# A nanobody against an acyl-CoA thioesterase

The target is an acyl-CoA thioesterase from the Bacteroidota/Chlorobiota group: MLKHVSKVRVRYADTDQMKVVYHGRYFEYFEQARGDMLRGLGLPYAEIERQGVLIVVIEAFAKYKKSLTYDDLLEIETTVREAPVAKIRIEYRVFREGDPDPFVEGYTVHSFLNAATGRPTRAPAQLIQLIEEALNVPGQRRA

The starting binder is this nanobody, numbered sequentially along its chain: DVQLVESGGGLVQPGGSLRLSCAASESISSKNAMAWYRQGPGEQRELVAVILIDGNTLYADSVKGRFTISRDNAKNMVYLLMSNLRPEDTAVYYCNRLSGRPWGQGTQVTVSS

A model of the two together, with the target as the first chain:
Amino acid sequence: MLKHVSKVRVRYADTDQMKVVYHGRYFEYFEQARGDMLRGLGLPYAEIERQGVLIVVIEAFAKYKKSLTYDDLLEIETTVREAPVAKIRIEYRVFREGDPDPFVEGYTVHSFLNAATGRPTRAPAQLIQLIEEALNVPGQRRA
Amino acid sequence: DVQLVESGGGLVQPGGSLRLSCAASESISSKNAMAWYRQGPGEQRELVAVILIDGNTLYADSVKGRFTISRDNAKNMVYLLMSNLRPEDTAVYYCNRLSGRPWGQGTQVTVSS
Repeated sequence: MLKHVSKVRVRYADTDQMKVVYHGRYFEYFEQARGDMLRGLGLPYAEIERQGVLIVVIEAFAKYKKSLTYDDLLEIETTVREAPVAKIRIEYRVFREGDPDPFVEGYTVHSFLNAATGRPTRAPAQLIQLIEEALNVPGQRRA
Repeated sequence: DVQLVESGGGLVQPGGSLRLSCAASESISSKNAMAWYRQGPGEQRELVAVILIDGNTLYADSVKGRFTISRDNAKNMVYLLMSNLRPEDTAVYYCNRLSGRPWGQGTQVTVSS
């Protein structure tokens, strides 16, 4: 599997009246984390879009186990288990730095659209190649 | 024009250490995920370690805890620190961008008692 870790500091503006991170903010954290992963692979969203492909969210899910608050340092683990064809599934685990148990877990599923026609298309070949190569690290794919 | 130059290989006893170096052009090393691969005698080339642009790393289970990939973007260098070397680590080691071509000449690592 492909794993990536992003770090995010919870801002005061991310918190709600209960003085914890508003539940909707976690989808923004997921977006930042997958964007960081793609950038880390060398194929950021902007480059995929420049190549004429849009990546759209078609499913999003979050399970809130424990609350996070202002100034917590988050470690957001993204996981990709399979190279995309028509869709890509990305899993997320949100940790507070130094705590081994996840505070939030979730996933997103994305489809690929041709930007000119708006019709479904396959994942960009370059993205498939980068993810397949990263997944092909011996011992990690076969688990 | 200049692609990849691997160095730092050699003959070492089991349990020993080596540091491999990869000189890459700025356009390759700073803009890509970089990787070390190896090819042992009669084997297919296999991915050993990956370092992403932001410093996240991936390792083959066979080398996890013994090998460390790193990069120095100011020097356009990628490194592989190999410790506690075993005879099965004997191979020609290559660096490249992830999924990249062409290959450099590689550097031979031989672990022998």

The site on the target includes a strand (L2 to V5), a helical stretch (D36 to L41) leading into G42, and another helix (Q129 to A134) followed by a loop (V137 to Q140). The binder's CDR2 meets the strand and G40, while its CDR3 and framework cover the later helix and loop.

All structures and binding outcomes here are computational predictions, not laboratory measurements. Each variant is compared with the reference, the best design up to that point.

## The end of CDR2 and the CDR1 loop

We begin with Y to H at position 59, where the tyrosine's backbone forms a hydrogen bond with target Q140. Predicted affinity is essentially unchanged, and the edit is not kept. H59 bonds through its backbone to target N136 instead, and binder L47 loses contact with target V137. Both bonds use the binder's main chain, which may explain the tolerance for a different ring.

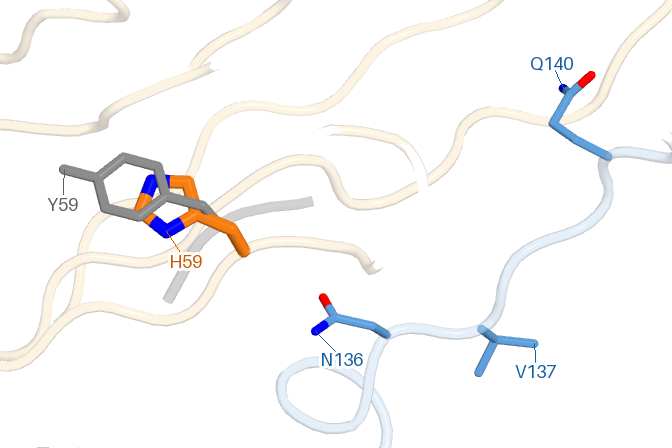
Y to H at position 59 with target N136, V137 and Q140; in the close-ups the old side chain is gray, the new one orange and the target blue. In every panel, a dashed line is a polar contact in that particular model; some don't hold up in repeat predictions, and the text doesn't count them.

In CDR1, the edit is K to Y at position 31, whose lysine only grazes target G42. This variant is expected to be a far weaker binder and is dropped. No reliable bound pose emerges, and the lysine's faint contact does not explain so large a loss.

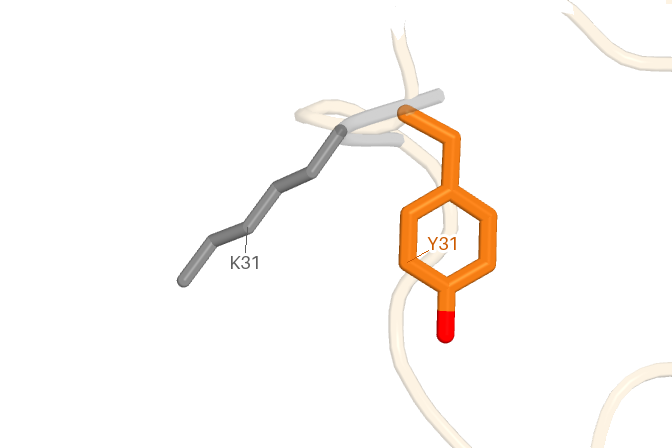
K to Y at position 31, overlaid on the reference pose, with no target residue near enough to draw.

Binder A33 rests against target L41, and the next variant makes the edit A to R at position 33. It is predicted to bind about as tightly as the reference, so alanine stays. Arginine packs against target L41 and L130 and hydrogen-bonds to the L41 backbone. Binder S99 gains a backbone bond to target Q129, but binder L47 loses its packing on target E133. These gains and losses may cancel.

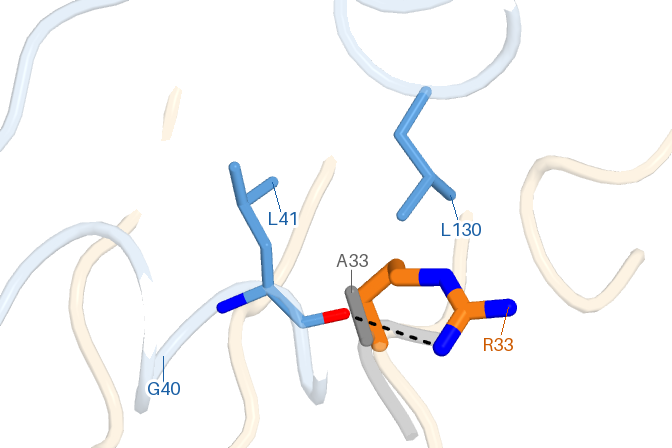
A to R at position 33 with target G40, L41 and L130.

## CDR2 against the strand and G40

Consider L to Q at position 52, where leucine lies on target G40. The edit is expected to reduce affinity sharply and is discarded. The complex cannot be modelled with confidence. Glycine leaves a helix surface open to close packing, and a polar amide may be costly to bury there.

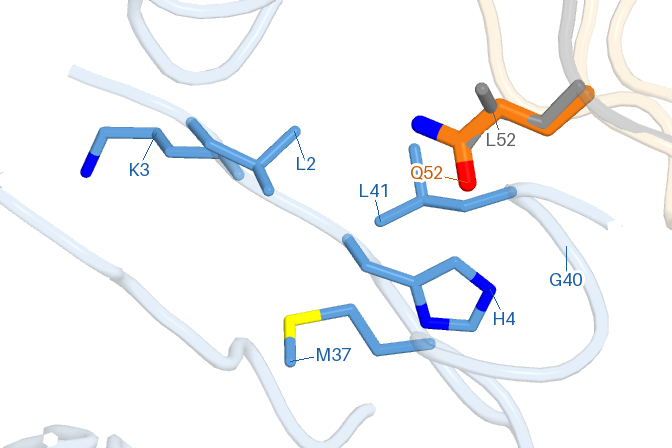
L to Q at position 52 with target L2, K3, H4, M37, G40 and L41.

Binder D54 both touches target H4 and hydrogen-bonds to it. With D to N at position 54, the result is a large predicted loss, and aspartate is retained. There is no dependable pose to inspect. Asparagine keeps the shape, removes the charge and can still form hydrogen bonds, so the cause remains uncertain.

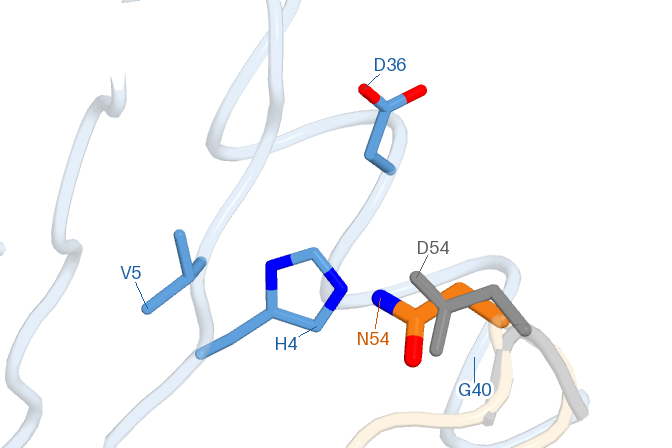
D to N at position 54, overlaid on the reference pose, with target H4, V5, D36 and G40.

Between those positions comes I to K at position 53. The isoleucine packs against target G40, and their backbones share a hydrogen bond. The variant is predicted to bind much more weakly and is set aside. Its placement is uncertain, but lysine plausibly gives up snug nonpolar packing while bringing a positive charge near target R39.

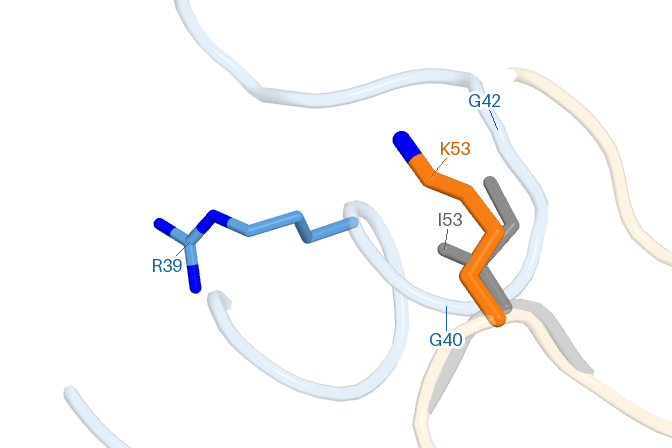
I to K at position 53 with target R39, G40 and G42.

The edit L to V at position 58 shortens a side chain that contacts target L2. A much weaker binder is expected, so leucine remains. No trustworthy pose is found; valine may be too short to reach the target.

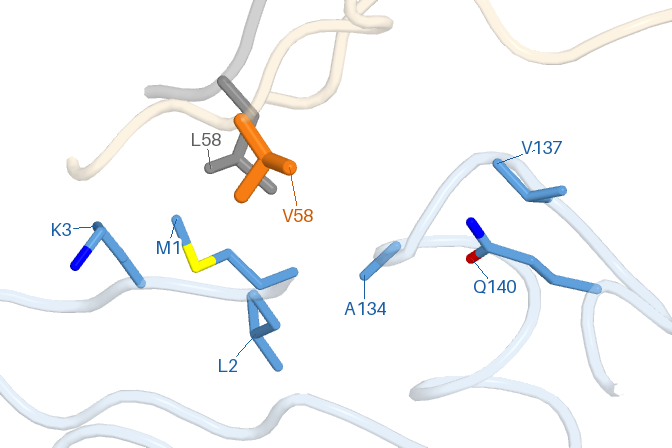
L to V at position 58 with target M1, L2, K3, A134, V137 and Q140.

## CDR3 against the later helix

Binder L98 sits against target L130 and E133. Here L to I at position 98 brings a large predicted loss and is not adopted. The binder has no well-defined position on the target. Isoleucine is as large and as nonpolar as leucine but branches nearer the backbone, which suggests that shape matters here.

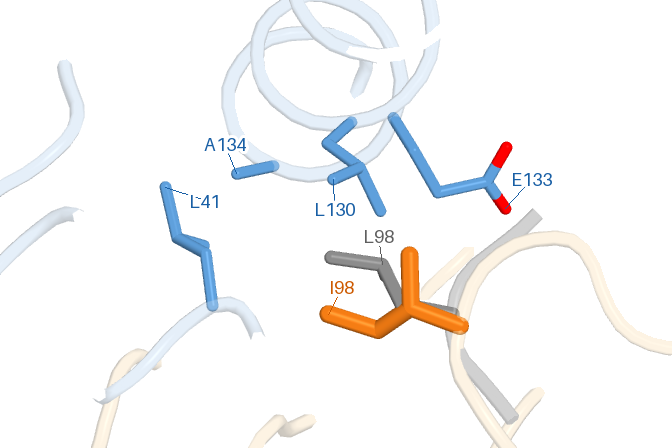
L to I at position 98 with target L41, L130, E133 and A134.

Next door, S to A at position 99 replaces a serine that only brushes target Q129, L130 and E133. This edit is expected to enhance affinity, and the variant becomes the reference. Alanine packs against target Q129 and E133. Removing a hydroxyl with no steady partner probably lets the small side chain settle against the carbon portions of these polar residues.

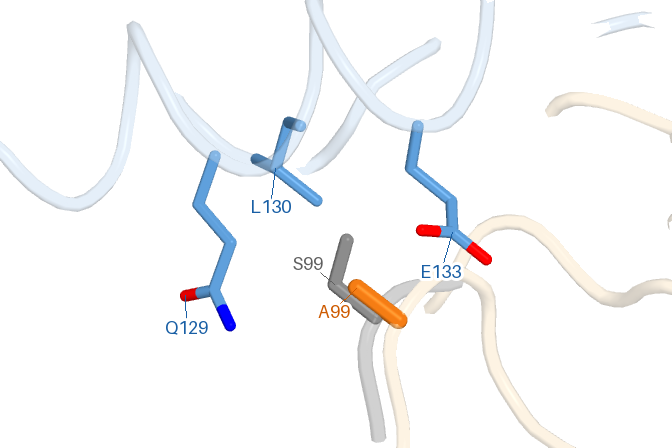
S to A at position 99 with target Q129, L130 and E133.

## Along CDR2

With A99 in place, we take L to H at position 52, again replacing the leucine on target G40. The variant is predicted to bind more weakly and is dropped. Histidine touches target H4, G40 and L41, so broader contact does not ensure a predicted gain. As with glutamine, a polar group seems poorly suited to this surface.

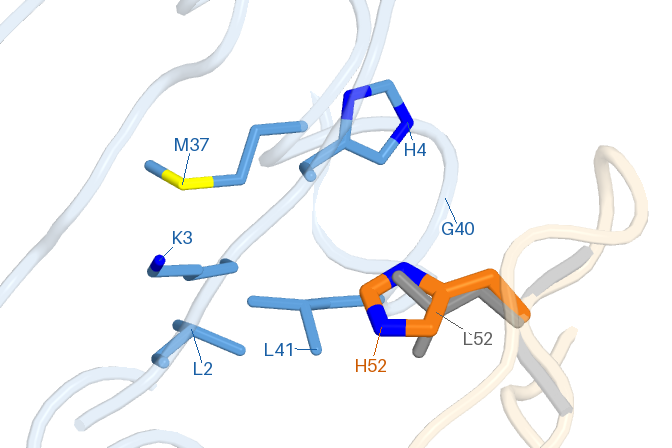
L to H at position 52 with target L2, K3, H4, M37, G40 and L41.

The edit D to G at position 54 removes the side chain that touches and bonds to target H4. Little change in affinity is expected, and the reference stands. Glycine makes no lasting target contact, while binder D61 recovers its starting backbone bond to target P138 and its packing on G139. The aspartate's bond and charge thus appear dispensable, at least alongside A99. The contacts do not explain why asparagine fares so much worse.

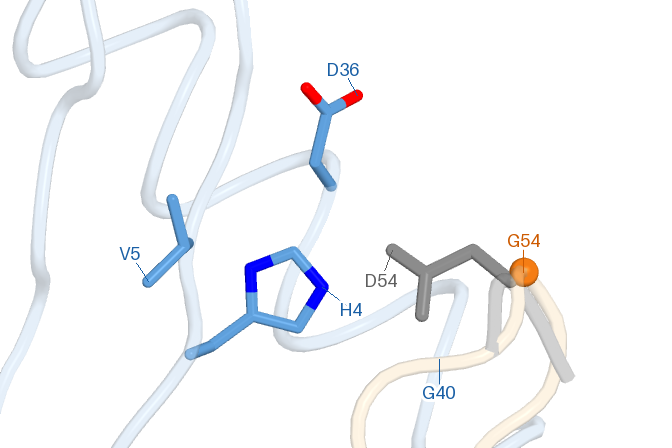
D to G at position 54 with target H4, V5, D36 and G40.

In the current reference, binder L58 contacts target L2 and K3. After L to I at position 58, predicted binding is about the same, and leucine is kept. Isoleucine leaves the strand for target V137. Since isoleucine and valine both branch near the backbone, size seems a likelier explanation than branching for their different outcomes, although they are tested on different references.

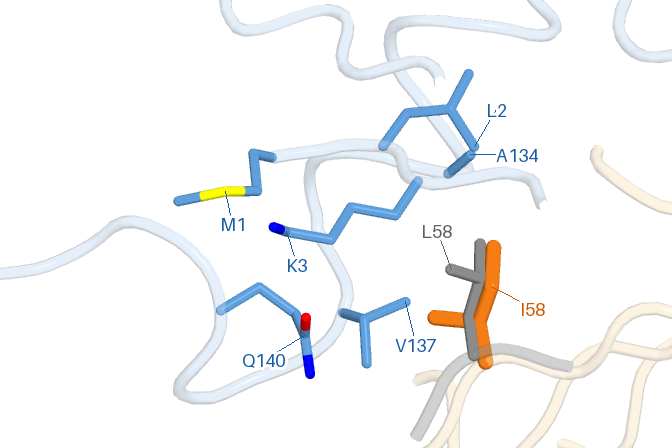
L to I at position 58 with target M1, L2, K3, A134, V137 and Q140.

Binder Y59 now makes only glancing contact with target V137. The variant with Y to L at position 59 is predicted to bind more tightly and becomes the reference. Leucine has no steady contact with the target, so the contacts leave the gain unexplained. An indirect effect on the binder's conformation is possible.

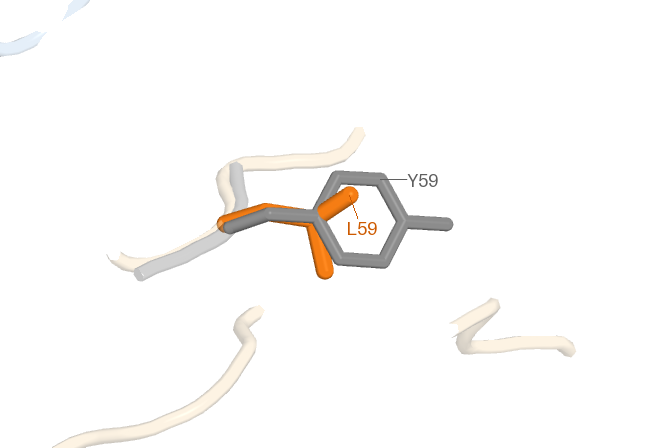
Y to L at position 59, with no target residue near enough to draw.

On this reference, which carries A99 and L59, comes L to M at position 52. Leucine still rests on target G40. The outcome is a predicted gain, and methionine is carried forward. It keeps the G40 contact and extends to target L41. Histidine also reaches L41, so the likely advantage is reaching it with a flexible, nonpolar chain, consistent with the predicted losses for both polar replacements.

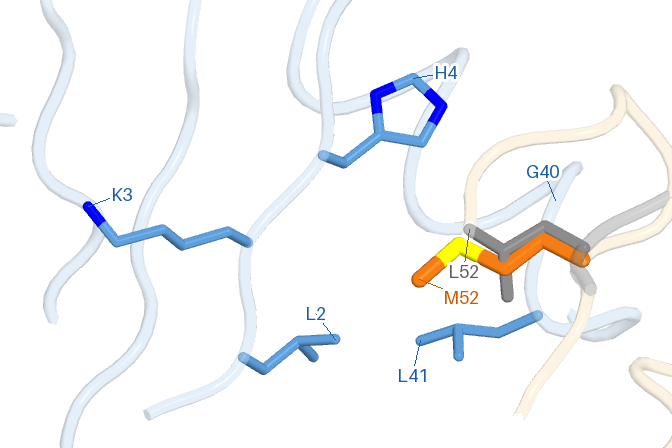
L to M at position 52 with target L2, K3, H4, G40 and L41.

## CDR3 beside target L130

The edit L to I at position 98 is now made alongside M52, L59 and A99, with leucine still against target L130 and E133. It is expected to reduce affinity, less severely than before, and is not kept. Isoleucine holds on to target E133 and adds A134 but loses L130, while binder A99 regains a contact with target Q129 that had lapsed. Poorer packing on L130 could account for both isoleucine results.

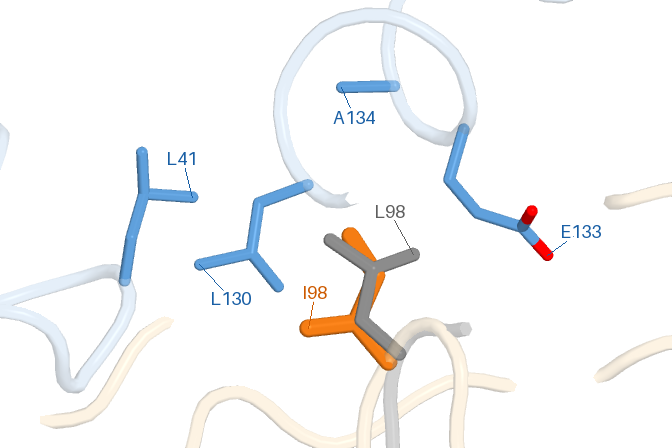
L to I at position 98 with target L41, L130, E133 and A134.

## The whole interface

The best design combines S to A at position 99, Y to L at position 59 and L to M at position 52: DVQLVESGGGLVQPGGSLRLSCAASESISSKNAMAWYRQGPGEQRELVAVIMIDGNTLLADSVKGRFTISRDNAKNMVYLLMSNLRPEDTAVYYCNRLAGRPWGQGTQVTVSS

It is predicted to bind far more tightly than the starting nanobody, and its interface is modelled with confidence.

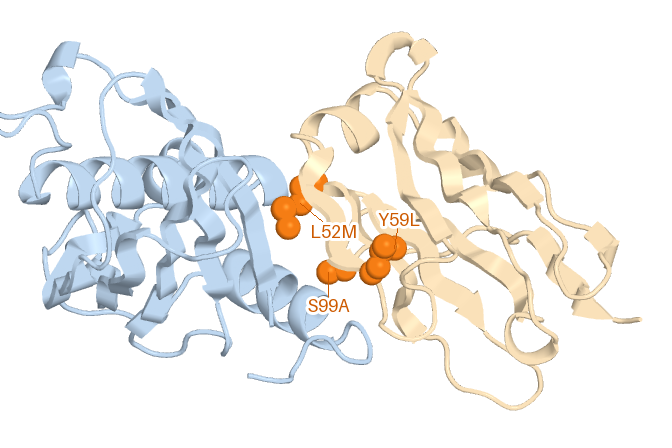
The final complex, with the target pale blue, the binder pale orange and the side chains that differ from the start as orange spheres.

The predictions favor nonpolar packing on both target helices. Over target G40 and L41, they favor methionine at binder position 52 and isoleucine at 53. Against target L130 and E133, they favor leucine at 98, with a small alanine at 99 beside E133. Position 58 appears to need a nonpolar side chain larger than valine, and leucine is preferred at 59 for reasons that remain unclear.

Several other contacts persist in the model, although no edit tests them: binder Y37 bonds to target E133, binder N56 to target H4 and V5, and binder D61 to target P138, while binder L47 and A60 pack along the target's later helix and loop.

The predictions argue against glutamine or histidine at binder position 52, lysine at 53, asparagine at 54, valine at 58, isoleucine at 98 and tyrosine at 31. Overall, they favor well-fitted nonpolar side chains over simply adding contacts.